Side-chain changes in a minibinder against an ArsR family regulator

The target, an ArsR family transcriptional regulator from Serinicoccus hydrothermalis: MMNRLGRAMADPTRSRILMTLLERPAYPAELARDLDLTRSNVSNHLACLRDCGIVVGEPEGRQTRYEITDAHLARALNALVETTLAVDEDAPCLDPACPVQGCCESAGEMR

The starting binder, 67 residues long: SPGRLAFIRGQLEQTLARFPHLDAELERMAAELREAINAGDSRRAIERMEDFAEKLKEKVKAAKANN

Modelled complex:
């Protein structure tokens, strides 16, 4: 159980879909077009997210509008996205006991 | 819900893989999040995830500002 759901949640395509839904509700056709994905691929990811309780779908004619349902979950995901983007260059060392020289040195600690 | 908890665990593990060298505060917060997940407490897990993510953002931002 854990392995399948865990692997599905780590999928890069699903993360891109989630990032879009963090900004606004969206339709599967919009997601497929904007992310350059097939409609079946998008629909499969949305079904997984809905089954996990992460998103809800509201039927609107032939399409369904999806959105994230929990504001605290949305805020947590936004913070993680912002942090990941901030380290696109180099991930800083956050462990003060890190053994790698220069990893945890500050500009003010020259000897 | 079991699906939410599995999702939250996946996000935590993905984040820990990206940041292999956390300070003691972040390690404690990650442990608290993991405990909430293991207890099946979806609301607490979401709240601990938000706390951890915001603190991580703060520390990453501070580390880059000192560079």
């Amino acid at each position: 159980m854990m392995n399948r759901l865990g692997r599905a949640m780590a999928d890069p395509t699903r993360s891109r879909i989630l990032m879009t839904l963090l900004e606004r509700p969206a339709y599967p056709a919009e997601l497929a077009r904007d992310l350059d994905l097939t409609r079946s691929n998008v629909s499969n990811h949305l079904a997984c997210l809905r089954d996990c309780g992460i998103v809800v779908g509201e039927p609107e004619g032939r399409q369904t509008r999806y959105e994230i349902t929990d504001a605290h979950l949305a805020r947590a995901l936004n913070a993680l996205v912002e942090t990941t983007l901030a380290v696109d260059e180099d991930a800083p060392c956050l462990d003060p006991a890190c053994p790698v020289q220069g990893c945890c040195e500050s500009a003010g600690e020259m000897r | 819900s079991p699906g939410r908890l599995a999702f939250i665990r996946g996000q935590l593990e993905q984040t820990l893989a990206r940041f292999p060298h956390l300070d003691a505060e972040l390690e404690r917060m990650a442990a608290e999040l993991r405990e909430a997940i293991n207890a099946g407490d979806s609301r607490r897990a979401i709240e601990r995830m938000e706390d951890f993510a915001e603190k991580l953002k703060e520390k990453v931002k501070a580390a880059k500002a000192n560079n």

The site is a largely nonpolar helical surface of the target, including Leu73, Ala76, Leu77, Leu80 and Thr83, with charged Asp70, Arg75 and Glu82 alongside and a loop around Pro92. The binder meets it mainly through helices 1 and 3. All structures and binding outcomes here are computed predictions, not measurements. Every mutation is in the binder, and each mutant is compared with the template, the best design so far.

The first mutant changes leucine 22 to tyrosine and valine 60 to asparagine. Leu22, in a loop, grazes target Leu94 and Asp95, while Val60 in helix 3 rests on target Thr83 and Pro92. The predicted loss is large, and no reliable pose emerges. A polar amide may suit Val60's contact poorly, although the two effects cannot be separated here.

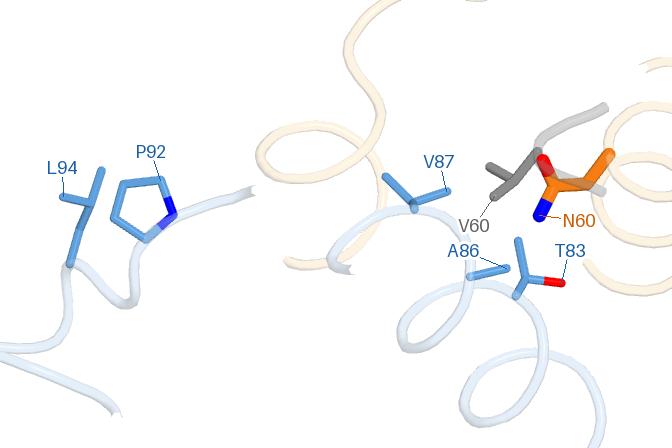
Valine 60 to asparagine near target Thr83 and Pro92, with the old side chain gray, the new one orange and target residues blue. These views use one predicted model apiece and draw its polar contacts as dashes; some don't hold up in repeat predictions, and the text doesn't count them.

In helix 1, alanine 6 to valine is paired with glutamine 11 to asparagine. Ala6 brushes target Leu5, and Gln11 lies against target Leu77. Predicted binding is essentially unchanged. Val6 finds no lasting partner and the shorter Asn11 only skims target Leu77 and Leu80, suggesting that little depends on the original contacts.

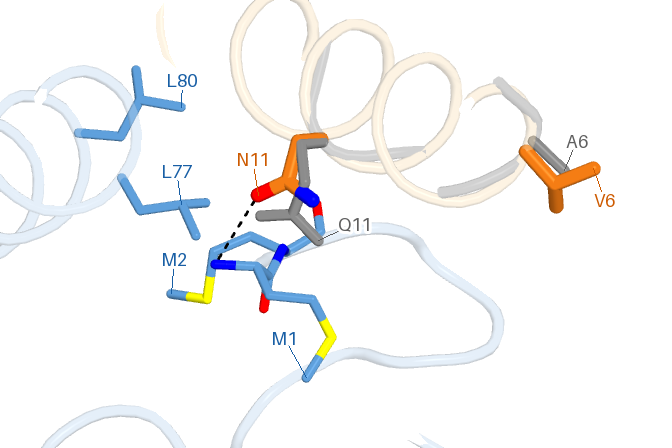
Glutamine 11 to asparagine and alanine 6 to valine, with target Met1, Met2, Leu77 and Leu80, the old binder overlaid on the new pose.

Alanine 6 to arginine, made alone, replaces the same light touch on target Leu5. The modelled interface holds level. Arg6 makes no stable contact, so the position seems to have room to spare. Elsewhere, binder Met49 reaches target Leu77 and binder Lys59 reaches target Leu94, while binder Arg18 leaves target Thr84.

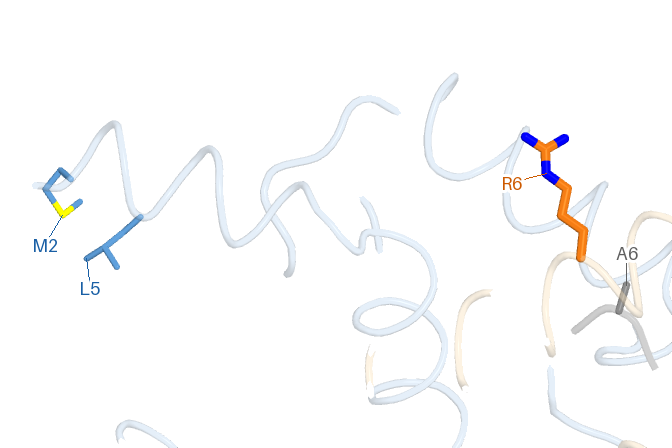
Alanine 6 to arginine beside target Met2 and Leu5.

Another mutant combines arginine 9 to lysine with leucine 22 to tyrosine. Arg9 in helix 1 has no regular target partner, and Leu22 sits at the edge of target Leu94 and Asp95. The pair is computed to be unfavorable. Neither new residue holds a contact, and since lysine preserves the charge, tyrosine is the likelier cause. A pose survives this time, which suggests that Asn60 contributed to the earlier, larger loss.

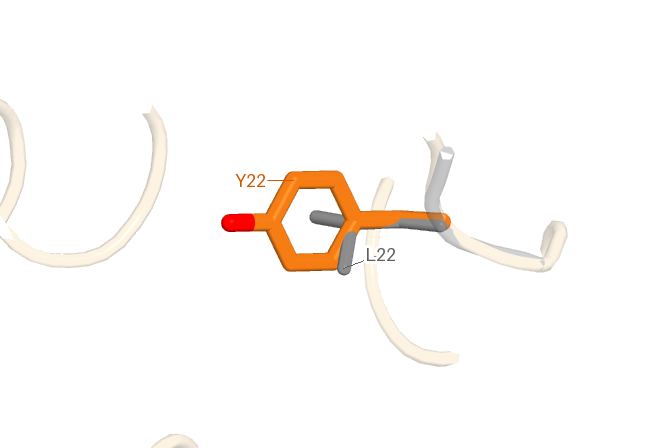
Leucine 22 to tyrosine, the old binder overlaid on the new pose, with no target residue near enough to draw.

Arginine 9 to glutamine and arginine 43 to glutamine remove two positive charges. Only Arg43, in helix 3, touches the target, lightly, at Asp70 and His72. There is no appreciable predicted change. Gln43 still brushes target His72, and both charges appear dispensable. Binder Gln14 gains a hydrogen bond to the backbone of target Ala10, while binder Gln11 and Arg18 lose their packing.

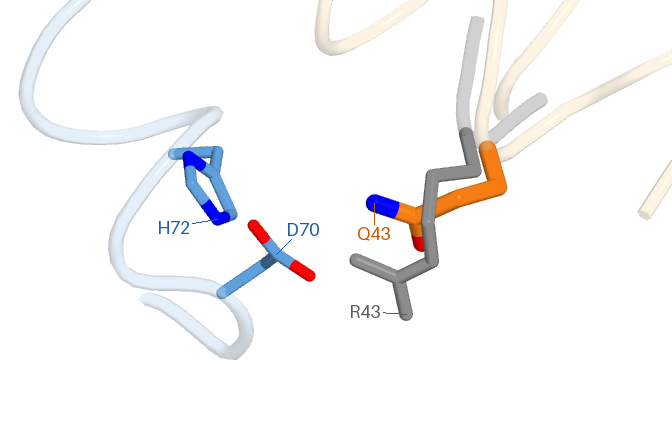
Arginine 43 to glutamine beside target Asp70 and His72.

Next come arginine 9 to methionine, away from the contacts, and threonine 15 to valine, at a helix 1 residue that just reaches target Leu80. The mutant is predicted to bind about as well as the template. Met9 stays unengaged, while Val15 settles against target Leu80. A methyl in place of a hydroxyl suits a leucine neighbor, but the added contact brings no evident benefit.

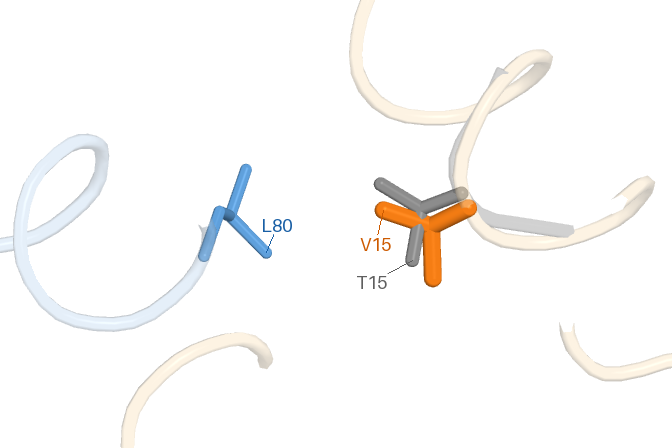
Threonine 15 to valine beside target Leu80, the old binder overlaid on the new pose.

Aspartate 23 to valine is combined with isoleucine 46 to asparagine. Asp23, in the loop, skims target Leu94, Asp95 and Pro96, and Ile46 in helix 3 packs against target His72 and Leu73. The modelled interface deteriorates sharply, leaving no dependable pose. Losing isoleucine's nonpolar bulk is a plausible cause, though the loop mutation may also matter.

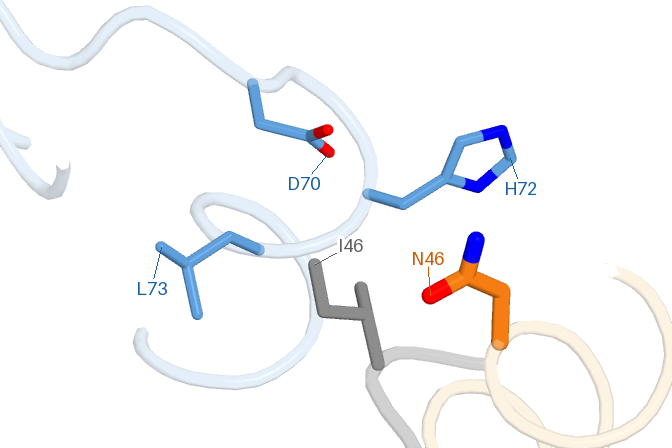
Isoleucine 46 to asparagine near target Asp70, His72 and Leu73, the mutant overlaid on the template's pose.

A triple mutant carries arginine 4 to threonine, glutamate 50 to tryptophan and asparagine 66 to leucine. Arg4 in helix 1 hydrogen-bonds to target Cys52, Gly53 and Thr69 and pairs with target Asp70. Glu50 in helix 3 hydrogen-bonds to target His72 and forms a salt bridge with target Arg75, while Asn66 is free. The result is a predicted loss. Thr4 keeps only the backbone bond to target Cys52, and Leu66 holds no contact. Trp50 lies on target Arg75 and Ala76 without glutamate's polar bonds, which may explain part of the cost.

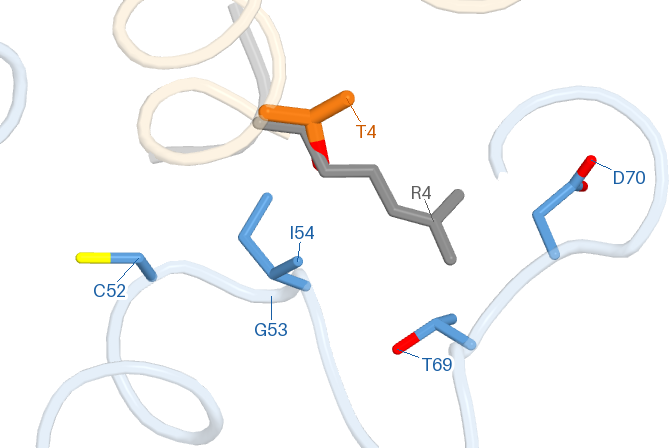
Arginine 4 to threonine among target Cys52, Gly53, Ile54, Thr69 and Asp70.

Leucine 56 to threonine and lysine 57 to aspartate alter neighbors in helix 3. Leu56 rests on target Thr83, and Lys57 forms a salt bridge with target Glu82. This mutant is predicted to bind far worse and cannot be placed with confidence. Threonine offers less nonpolar surface, and aspartate would face a like charge, so either could be responsible.

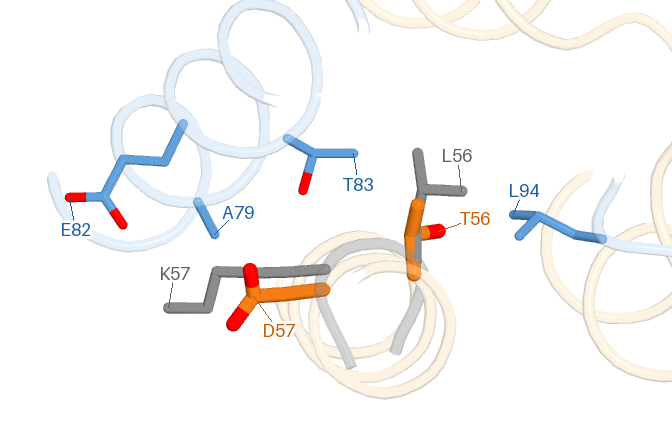
Lysine 57 to aspartate and leucine 56 to threonine near target Ala79, Glu82, Thr83 and Leu94.

Alanine 6 to serine, alanine 53 to asparagine and asparagine 66 to methionine are made together. Of the old residues, only Ala53 in helix 3 makes a firm contact, with target Leu80. The combination is computed to be strongly unfavorable, and its pose is uncertain. Since position 6 tolerates other residues and position 66 lies clear, the likeliest problem is a larger, polar side chain crowded in at position 53.

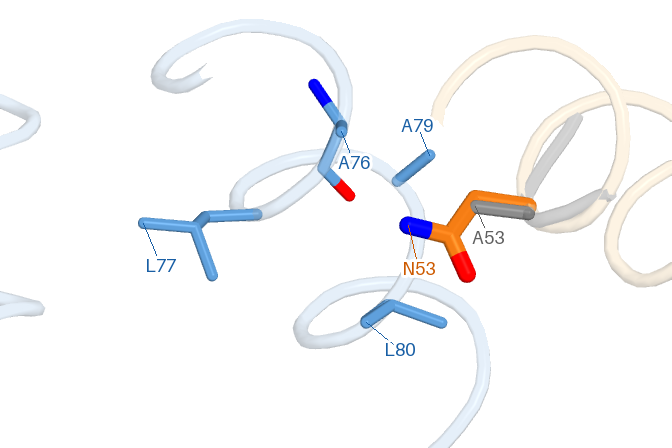
Alanine 53 to asparagine near target Ala76, Leu77, Ala79 and Leu80, the mutant overlaid on the template's pose.

Leucine 22 to glutamine isolates the loop residue that grazes target Leu94 and Asp95. The modelled interface deteriorates. Gln22, like Tyr22, keeps no target contact. So faint a touch hardly explains the result, and leucine may instead support the binder's own fold.

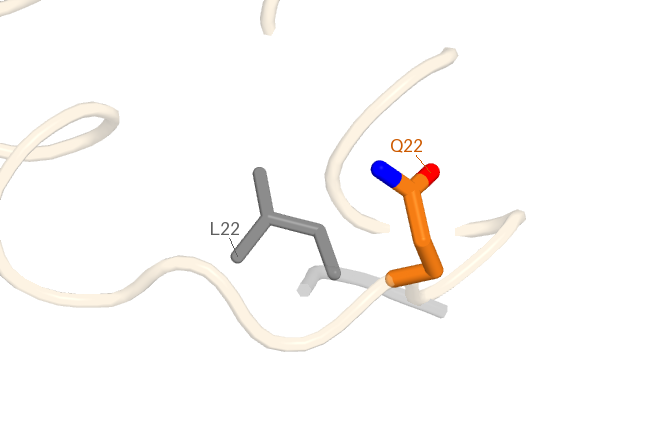
Leucine 22 to glutamine, the old binder overlaid on the new pose, with no target residue within drawing range.

Arginine 9 to asparagine changes only a residue with no persistent contact. The computed effect is neutral. Asn9 is equally unengaged, although the pose shifts and binder Arg18 leaves target Thr84. Position 9 appears permissive.

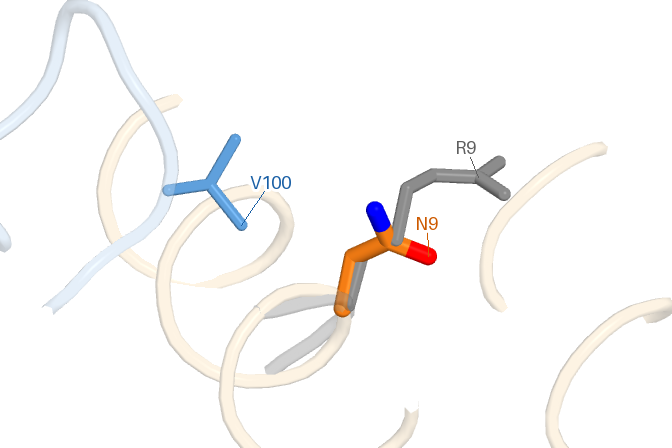
Arginine 9 to asparagine with target Val100, the old binder overlaid on the new pose.

The next mutant joins arginine 9 to tyrosine, aspartate 23 to leucine and lysine 59 to serine. Arg9 is free, Asp23 skims the target loop from Leu94 to Pro96, and Lys59 in helix 3 brushes target Leu94. A large predicted loss follows, with no trustworthy pose. These faint contacts explain little. Both nonpolar replacements of Asp23 accompany large losses, hinting at a role in shaping the binder's loop, but neither is tested alone.

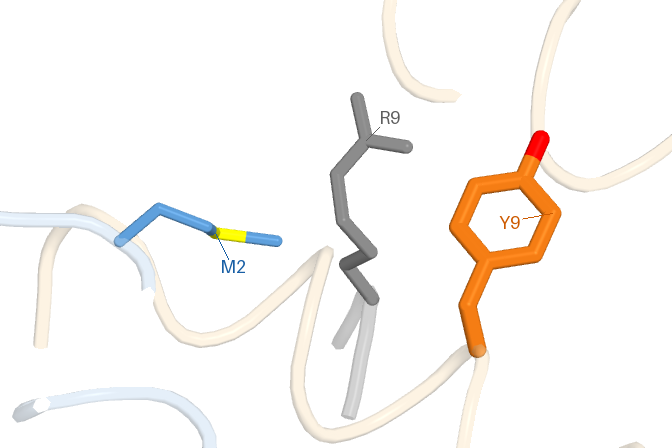
Arginine 9 to tyrosine with target Met2, the mutant overlaid on the template's pose.

Methionine 49 to leucine changes a helix 3 residue lying on target Ala76. It yields a predicted gain and becomes the template. Leu49 keeps the same contact, and binder Arg18 again leaves target Thr84, so the contacts do not explain the gain. The branched, less flexible leucine may fit this nonpolar surface more snugly.

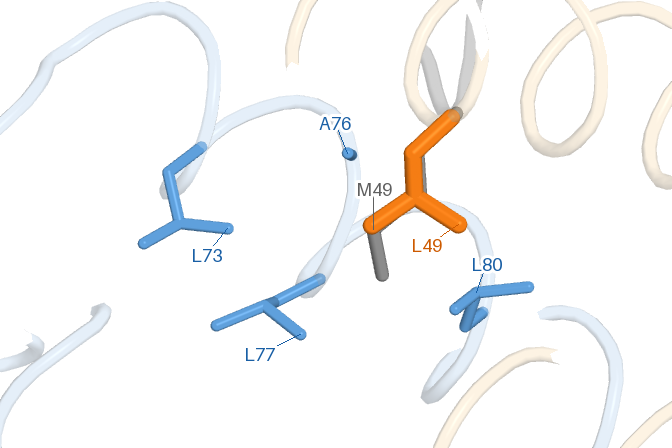
Methionine 49 to leucine near target Leu73, Ala76, Leu77 and Leu80.

On the Leu49 template, arginine 4 to leucine is paired with alanine 6 to arginine. Here Arg4 hydrogen-bonds only to the backbones of target Cys52 and Gly53, and Ala6 has no regular partner. The modelled interface improves, and both mutations are carried forward. Leu4 keeps just the Cys52 bond, Arg6 stays free, and binder Arg18 loses a salt bridge with target Asp88. Because Arg6 was neutral on the earlier template, Leu4 is the likelier contributor, perhaps as a nonpolar residue that favors a helix more than threonine does. No new contact confirms this.

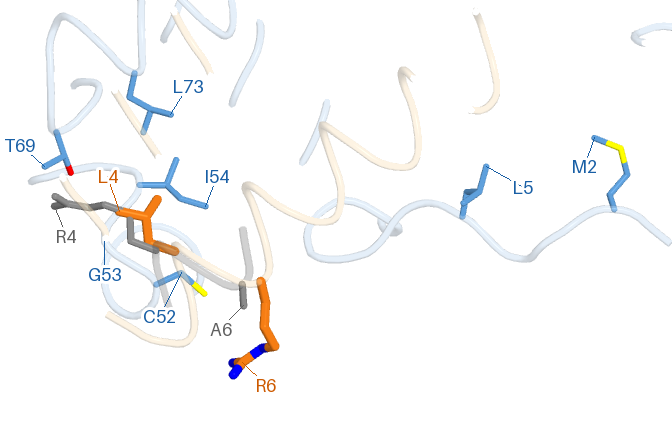
Arginine 4 to leucine and alanine 6 to arginine, with target Leu5, Cys52, Gly53, Ile54 and Leu73 among the residues drawn.

Alanine 31 to arginine, lysine 61 to methionine and lysine 64 to leucine are then added. Ala31 in helix 2 is free. In helix 3, Lys61 pairs with target Glu82, and Lys64 rests on target Ala86 and hydrogen-bonds to its backbone. The mutant is predicted to bind better, and all three mutations are kept. Arg31 remains free, Met61 lies on target Ala86, and Leu64 covers target Ala86 and Val87. The pose shifts, bringing binder Phe7 onto target Pro96 and letting binder Gln11 and Gln14 hydrogen-bond to the backbone of target Cys93. Nonpolar packing may outweigh the lost polar bonds, though no single mutation can be credited.

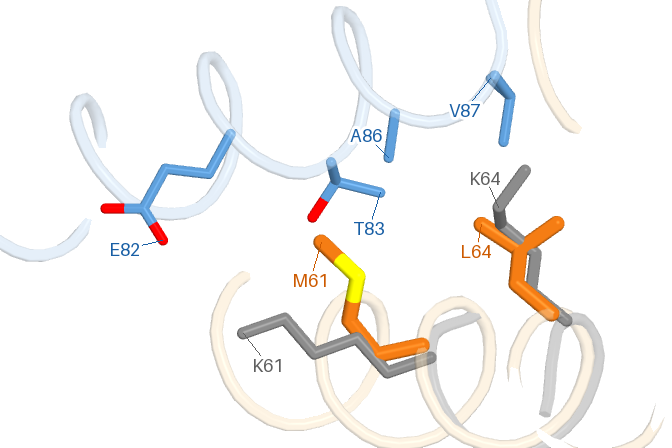
Lysine 64 to leucine and lysine 61 to methionine near target Glu82, Thr83, Ala86 and Val87, the old binder overlaid on the new pose.

This mutant is the best overall, carrying Leu4, Arg6, Arg31, Leu49, Met61 and Leu64. Its interface is modelled with confidence, and it is predicted to bind far better than the starting design.

Its sequence: SPGLLRFIRGQLEQTLARFPHLDAELERMARELREAINAGDSRRAIERLEDFAEKLKEKVMAALANN

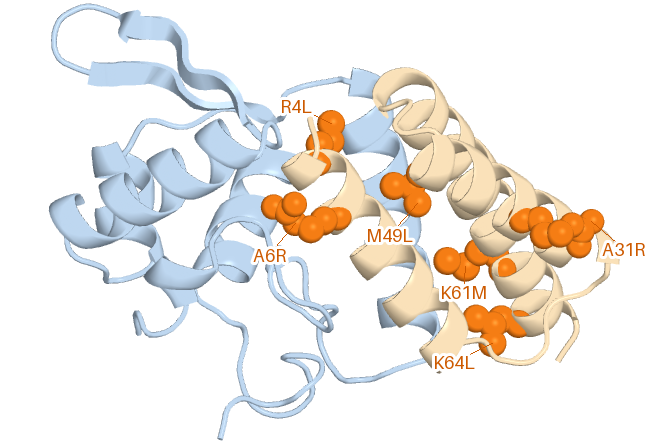
The whole final complex, with the target pale blue, the binder pale orange and side chains that differ from the start as orange spheres.

Against this target, the predictions favor a largely nonpolar face on the binder's helix 3: Ile46 at target His72 and Leu73, Leu49 at target Ala76, a small Ala53 at target Leu80, Leu56 and Val60 at target Thr83, and Met61 and Leu64 around target Ala86. Complementary charges flank that face, with binder Glu50 at target Arg75 and binder Lys57 at target Glu82. Binder Phe7 and Phe19 add aromatic packing in the model but are untested. Leucine appears to suit binder position 4, while positions 6 and 9 accept varied side chains.

The predictions argue against replacing binder Leu22 and, less directly, Asp23. They also disfavor polar residues at binder positions 46, 53, 56 and 60 and loss of the flanking charges, although that evidence comes entirely from combined mutations.